The target is a protein from Enterobacterales that contains a Rap1a immunity protein domain. Its binding site spans a helical face, neighbouring loops and the C-terminal tail.

Target sequence: MGFTMKKTLALFSALIPLYSVAGFYNGNDLDYWASSLSKSNKGLPLTASNESDASAFQGYVAGVYDTGEGVLFCPPERSALKQMTDIVTDYLIKHPEKRNAQGADLVSIALSEKFPCKK

Starting nanobody: QVQLVESGGGSVQAGGSLRLSCAASGSTDVIQIMAWFRQAPGKGREGVAVIDRGIHYADAVKGRFTISQDNAKNTLYLQMNSLKPEDTAMYYCAALPGFLLSNAYFDPVLYKYWGQGTQVTVSS

Co-folded model of the target and the binder:
């Protein structure tokens, strides 16, 4: 029966500095997804990947919309999701220099600019 | 569009005070966030203070600088007290027609409107 003394290595587990990841997706991710939705809106053939990306864009924009409506931006009553995705798509196209920013911020800015709330 | 015009810059001895103003004109009803940035020679623009639905300061200026705006929200102010030589920079007013969901309020790329700047020089 062998008794093995384990060396307890006092690893200084350097806490890797907590770096804040600013959300899961940036404007480049959204722009790529938005291109697939644009194909779908034009009736162009889609791959399964394209259909997934279009749905991701719609879901992402809808999520930010549901969080911010009435607080961050104030669209007309019963505004359609397609209108919101069209606005965000146009914003991403016109502002390639901003695409490294967090996706949720870009959606919020795009919708807030078009639909400011009364102060 | 929105025009921003800064004023109130100048030269002051260390320990002194200055008050910067930024007058906003044009379609100002779309502005949701206003900020002060600064740029020292050979450096990038850095955030100094931001008003959104709250107030945020860079660590280097906390306790010395106060951002405010008037009731009409057409004029932004920066009260700068206990000035240090390292506060020497061109100070810019910036505006963003929208809200952020994150804390990226010091990212200059997100701001749409910019003033031409006002120089602050602090001598030792």
């Amino acid at each position: 029966m062998g008794f093995t003394m384990k060396k307890t290595l006092a690893l200084f587990s350097a806490l890797i500095p907590l770096y804040s990841v600013a959300g899961f997706y940036n404007g480049n991710d959204l722009d790529y997804w938005a291109s697939s939705l644009s194909k779908s809106n034009k009736g162009l053939p889609l791959t399964a990947s394209n259909e997934s990306d279009a749905s991701a864009f719609q879901g992402y924009v809808a999520g930010v919309y549901d969080t911010g409506e009435g607080v961050l931006f104030c669209p007309p009553e019963r505004s359609a999701l397609k209108q919101m995705t069209d606005i965000v798509t146009d914003y991403l196209i016109k502002h390639p220099e901003k695409r490294n920013a967090q996706g949720a911020d870009l959606v919020s800015i795009a919708l807030s600019e078009k639909f400011p709330c009364k102060k | 569009q929105v025009q921003l015009v800064e004023s109130g810059g100048g030269s002051v001895q260390a320990g002194g005070s200055l008050r910067l103003s930024c007058a906003a004109s044009g379609s100002t009803d779309v502005i949701q966030i206003m900020a002060w940035f600064r740029q020292a020679p050979g450096k990038g623009r850095e955030g100094v203070a931001v008003i959104d639905r709250g107030i945020h300061y860079a660590d280097a200026v906390k306790g010395r600088f106060t951002i405010s705006q008037d009731n009409a929200k057409n004029t932004l102010y920066l009260q700068m007290n206990s000035l240090k030589p390292e506060d020497t920079a061109m100070y810019y007013c910036a505006a963003l027609p929208g809200f952020l969901l994150s804390n990226a309020y010091f990212d200059p790329v997100l701001y749409k409107y910019w003033g031409q700047g006002t120089q602050v020089t602090v001598s030792s």

Numbering runs sequentially along each chain, not by an antibody scheme. All structures and outcomes are computed, and none is confirmed by experiment.

## S102R

In CDR3, binder S102 hydrogen-bonds to target D105 through both backbone and side chain. Is S102R favourable or unfavourable for binding?

Result: Predicted to be strongly unfavourable. No reliable pose emerges; arginine may be too large to replace the small hydroxyl.

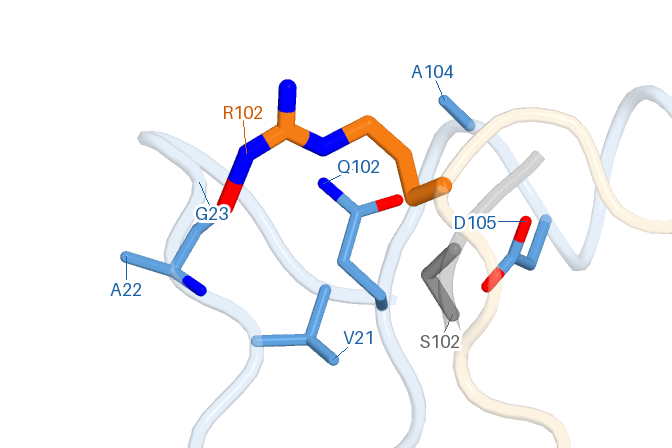
S102R, with the old side chain gray, the new one orange, and target residues including Q102 and D105 blue. Each close-up shows one of several predicted models, with close polar atoms joined by dashes; the discussion ignores those that don't recur across predictions.

## L96R

Binder L96 rests against target I109. How does L96R change affinity?

Result: Probably lowers it. Arginine keeps that contact and hydrogen-bonds to target S112, but binder F99 loses its contacts, suggesting a disturbed CDR3.

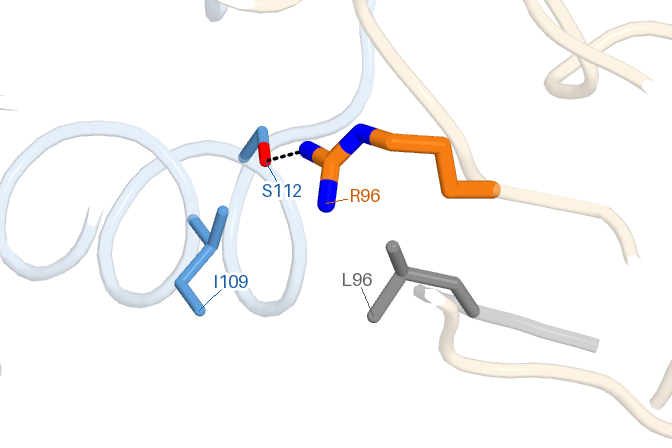
L96R beside target I109 and S112.

## F99Y

Binder F99 touches target L72, and its backbone bonds to target S108. Does F99Y strengthen binding?

Result: No, predicted binding roughly matches the start. Both contacts persist, and an added backbone bond to target S112 brings no evident benefit.

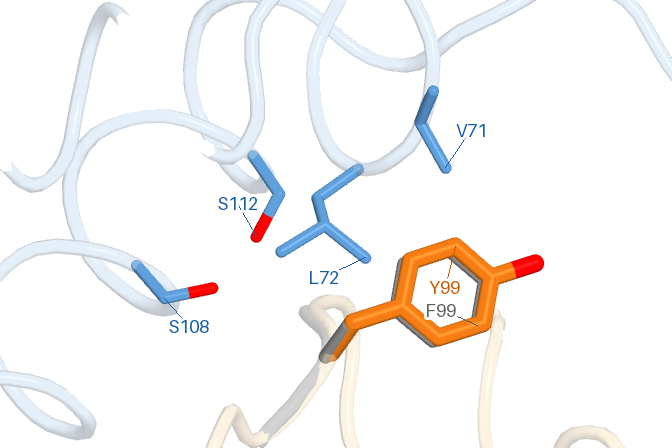
F99Y near target L72, S108 and S112.

## S102N

Is S102N, which replaces the binder hydroxyl bonded to target D105 with an amide, favourable or unfavourable?

Result: Strongly unfavourable in the prediction, with no dependable pose. Like arginine, asparagine may not fit where serine does.

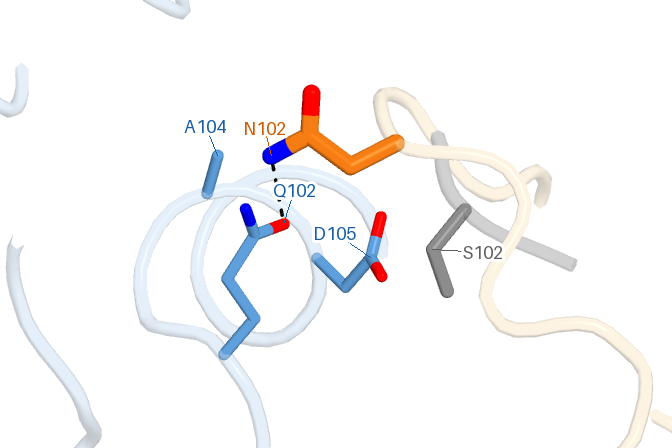
S102N near target Q102, A104 and D105.

## A104G

Binder A104 only grazes target D105. What does A104G do to affinity?

Result: Probably lowers it. Glycine's backbone bonds to target D105, but losses include binder S102's side-chain bond there, perhaps because the loop loosens.

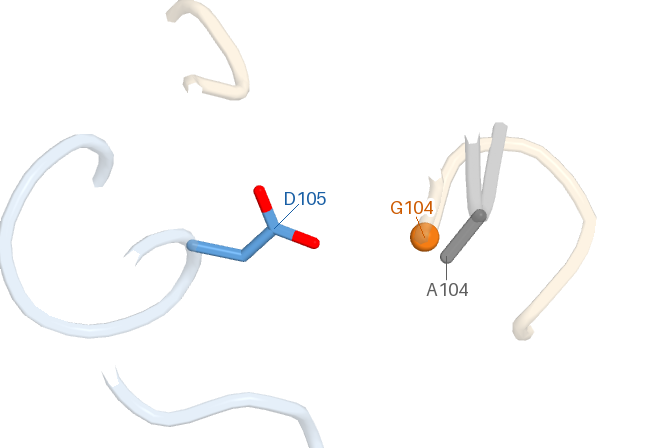
Binder A104G beside target D105.

## P97T

Binder P97 lies against target E113. Does P97T tighten binding?

Result: No, modelled binding stays about level. Threonine adds a hydrogen bond to target E113 while binder K112 loses its salt bridge there, possibly an even trade.

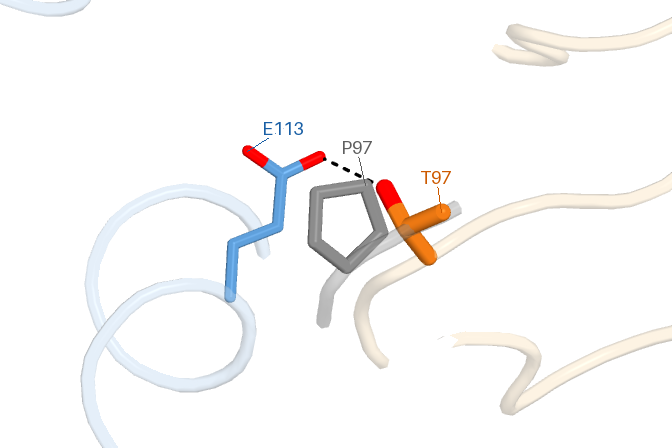
P97T beside target E113.

## L110W

In CDR3, binder L110 contacts target I109. Is L110W favourable or unfavourable?

Result: Predicted to be favourable, making this variant the best design so far. Tryptophan spans target K98, A101, D105, L106 and I109, its broad ring probably burying more surface. CDR1 also gains contacts with the target's tail, although CDR3 lets go of target E113.

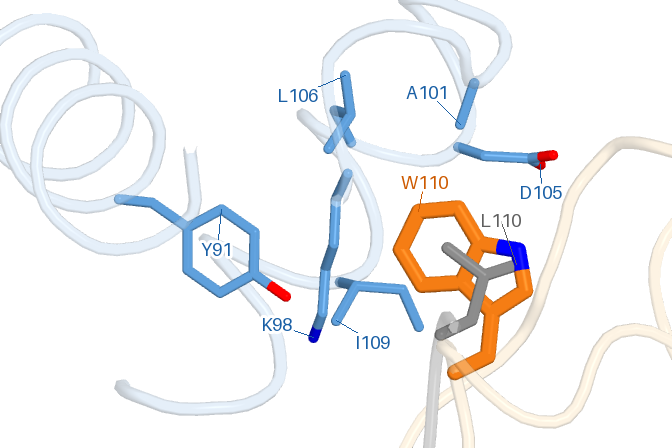
L110W among target Y91, K98, L106 and I109.

## Q32W/W110N

Binder Q32 bonds to the backbone of target C117, and binder W110 covers the helical face. How does Q32W/W110N affect affinity?

Result: Probably lowers it sharply, leaving no trustworthy pose. Losing either the glutamine's bond or the ring's packing could be responsible.

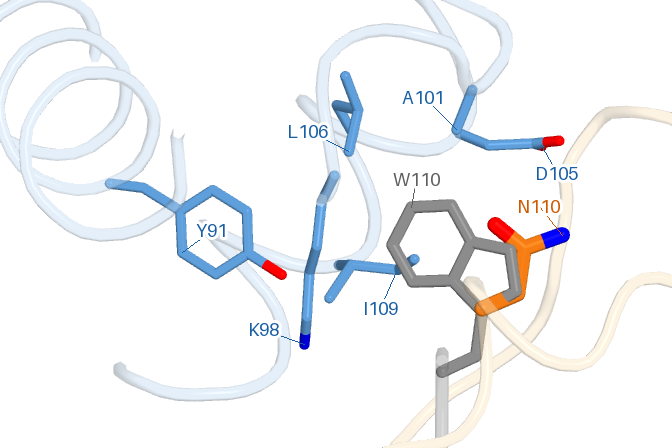
W110N among target K98, L106 and I109.

## R53Y/D59I

In CDR2, binder R53 bonds to the backbone of target V71, while binder D59 has no lasting contact. Does R53Y/D59I bind more strongly than the best design so far?

Result: No, predicted binding weakens. Tyrosine leans on target V71 and L72, isoleucine stays unengaged, and CDR1 loses tail contacts. Neither swap can be blamed alone.

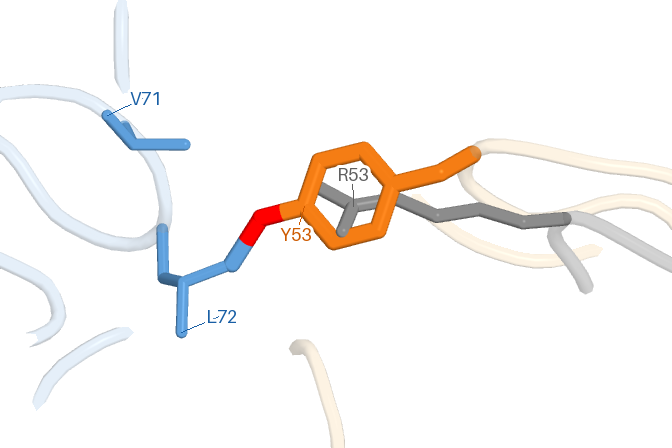
R53Y beside target V71 and L72.

## L101I

Binder L101 nestles against target L72, A104 and S108, its backbone bonded to target D105. Does L101I help or hurt binding?

Result: It is predicted to help, and is kept alongside L110W. The contacts are unchanged and do not explain the gain.

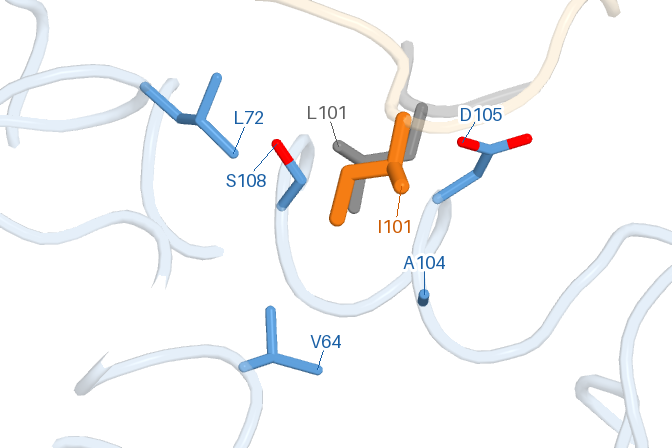
L101I among target V64, L72, A104 and S108.

## D107M

Binder D107 touches target Y19. How does D107M change affinity?

Result: Probably lowers it. Methionine finds no steady partner, and binder D29 and V30 lose tail contacts, hinting at an indirect effect on the pose.

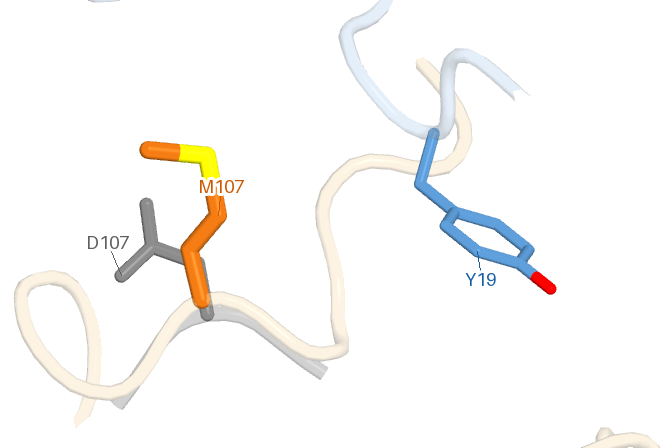
D107M near target Y19.

## I31Q/F99L

Binder I31 bonds through its backbone to target K119, while binder F99 meets target L72 and S108. Does I31Q/F99L strengthen binding?

Result: Yes, much stronger binding is predicted, and both swaps carry forward. Glutamine bonds to the backbone of target V71 and pairs backbone to backbone with target C117, while leucine preserves phenylalanine's contacts. Binder T28 now reaches target K119, though binder Q32 and R53 lose their bonds. Better CDR1 anchoring is plausible, but neither swap is tested alone.

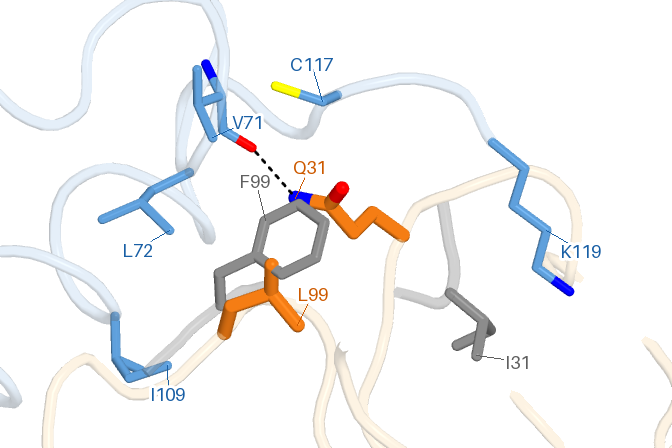
I31Q/F99L with target V71, L72, C117 and K119.

## G98I/L99P

Binder G98 brushes target I109 and S112; binder L99 touches target L72 and bonds to S108. Is G98I/L99P favourable or unfavourable?

Result: Computed to be highly unfavourable. Isoleucine adds packing, but proline, which lacks a backbone NH, loses the bond to target S108, and binder Q31's bonds vanish. Crowding or backbone strain could each contribute.

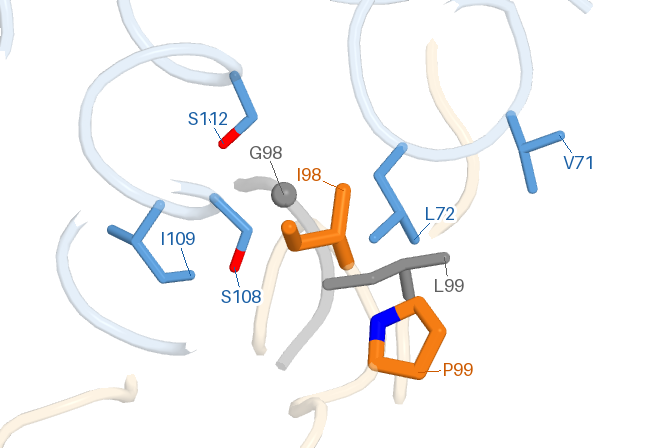
G98I/L99P near target L72, S108, I109 and S112.

## W110K

Binder W110 covers the patch around target L106 and I109. What does W110K do to affinity?

Result: Probably lowers it greatly. Lysine still touches target I109 and forms a salt bridge with D105, apparently a poor substitute for broad ring packing.

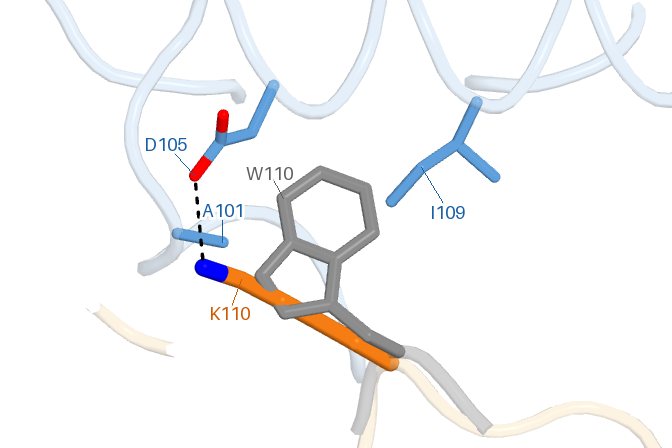
W110K near target A101, D105 and I109, with the old binder overlaid on the new pose.

## G98F

Binder G98 makes only glancing contact with target I109 and S112. Does G98F tighten binding?

Result: No, modelled binding is far weaker. The ring presses against target I109, S112 and E113, but CDR1's hold on the tail is reduced. Bulk here may push the binder out of position.

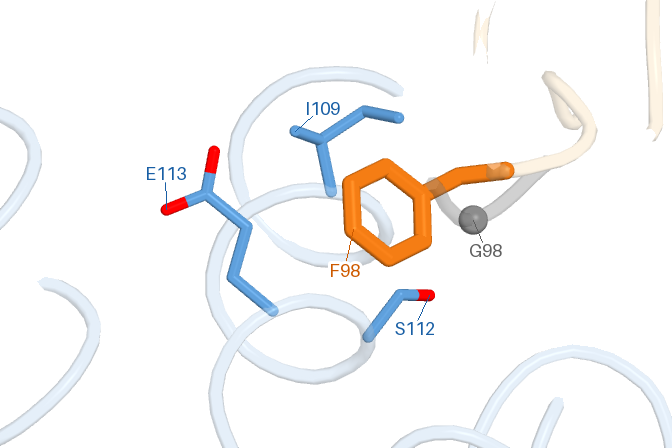
G98F beside target I109, S112 and E113.

## Q31Y

Binder Q31 links target V71 and C117. Is Q31Y favourable or unfavourable?

Result: Predicted to be very unfavourable. Tyrosine makes only a backbone bond to target K119, as isoleucine does, and neighbouring tail contacts disappear. Glutamine's slim amide seems better suited to the exposed target backbone.

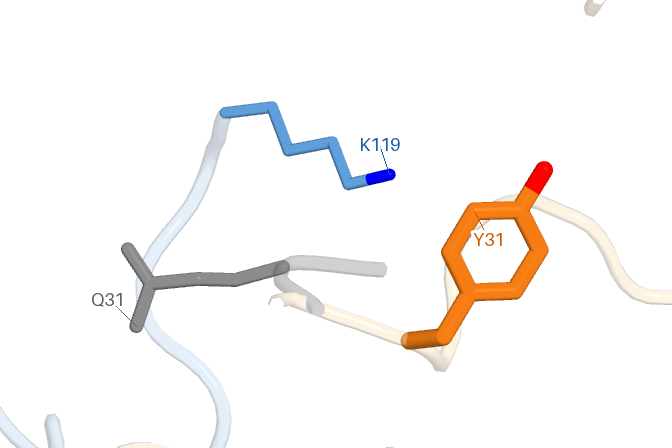
Q31Y near target K119, with the old binder overlaid on the new pose.

## I101L/W110V

Binder I101 sits against target L72, A104 and S108, and binder W110 stretches from target K98 to I109. How does I101L/W110V affect affinity?

Result: Probably lowers it steeply. Leucine trades target S108 for V64, and valine reaches only target I109. Both may contribute, since each removes an earlier gain.

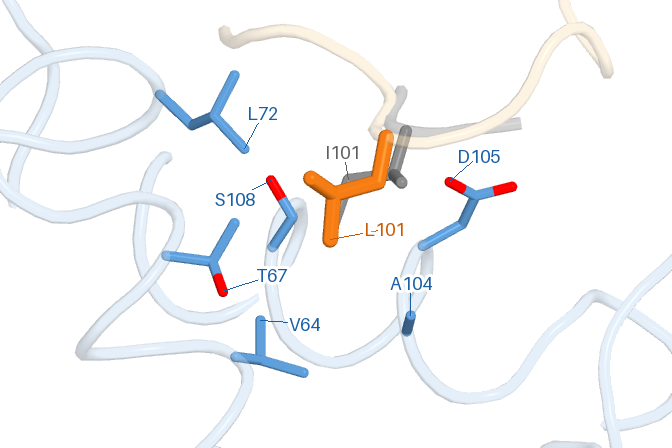
I101L among target V64, L72, A104 and S108.

## G98E

Binder G98 scarcely meets target I109 and S112. Does G98E bind more strongly than the best design so far?

Result: No, much weaker binding is expected. Glutamate contacts both but approaches the like-charged target E113, and CDR1 loses tail bonds. Repulsion may compound the crowding suspected with uncharged side chains here.

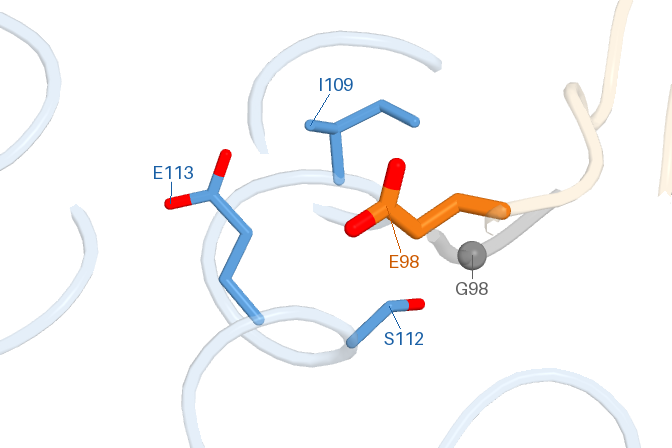
G98E beside target I109, S112 and E113.

## What does this target want from a binder?

The best design overall is I31Q/F99L/L101I/W110-bearing, the last from L110W. It has a confidently modelled interface and is predicted to bind far better than the start.

Final sequence: QVQLVESGGGSVQAGGSLRLSCAASGSTDVQQIMAWFRQAPGKGREGVAVIDRGIHYADAVKGRFTISQDNAKNTLYLQMNSLKPEDTAMYYCAALPGLLISNAYFDPVWYKYWGQGTQVTVSS

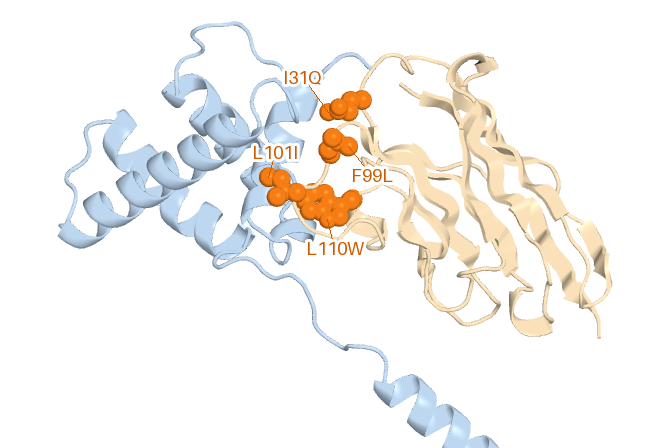
The final complex, with the target pale blue, the binder pale orange and the changed side chains as orange spheres.

The predictions favour a largely hydrophobic CDR3 against the target's helical face. On the binder, that means tryptophan at 110 for broad coverage, isoleucine at 101, and leucines at 96, 99 and 100, although 99 also accepts aromatic rings. A small serine at 102 and the loop's backbone supply hydrogen bonds to target D105 and S108. In CDR1, they favour glutamine at 31 to link target V71 and C117, with binder T28, D29 and V30 holding the tail.

They disfavour bulk or negative charge at binder position 98, larger residues at 102, and losing the ring at 110, as well as L96R, A104G and D107M. A new local contact tends not to pay when CDR1 loses its hold on the tail.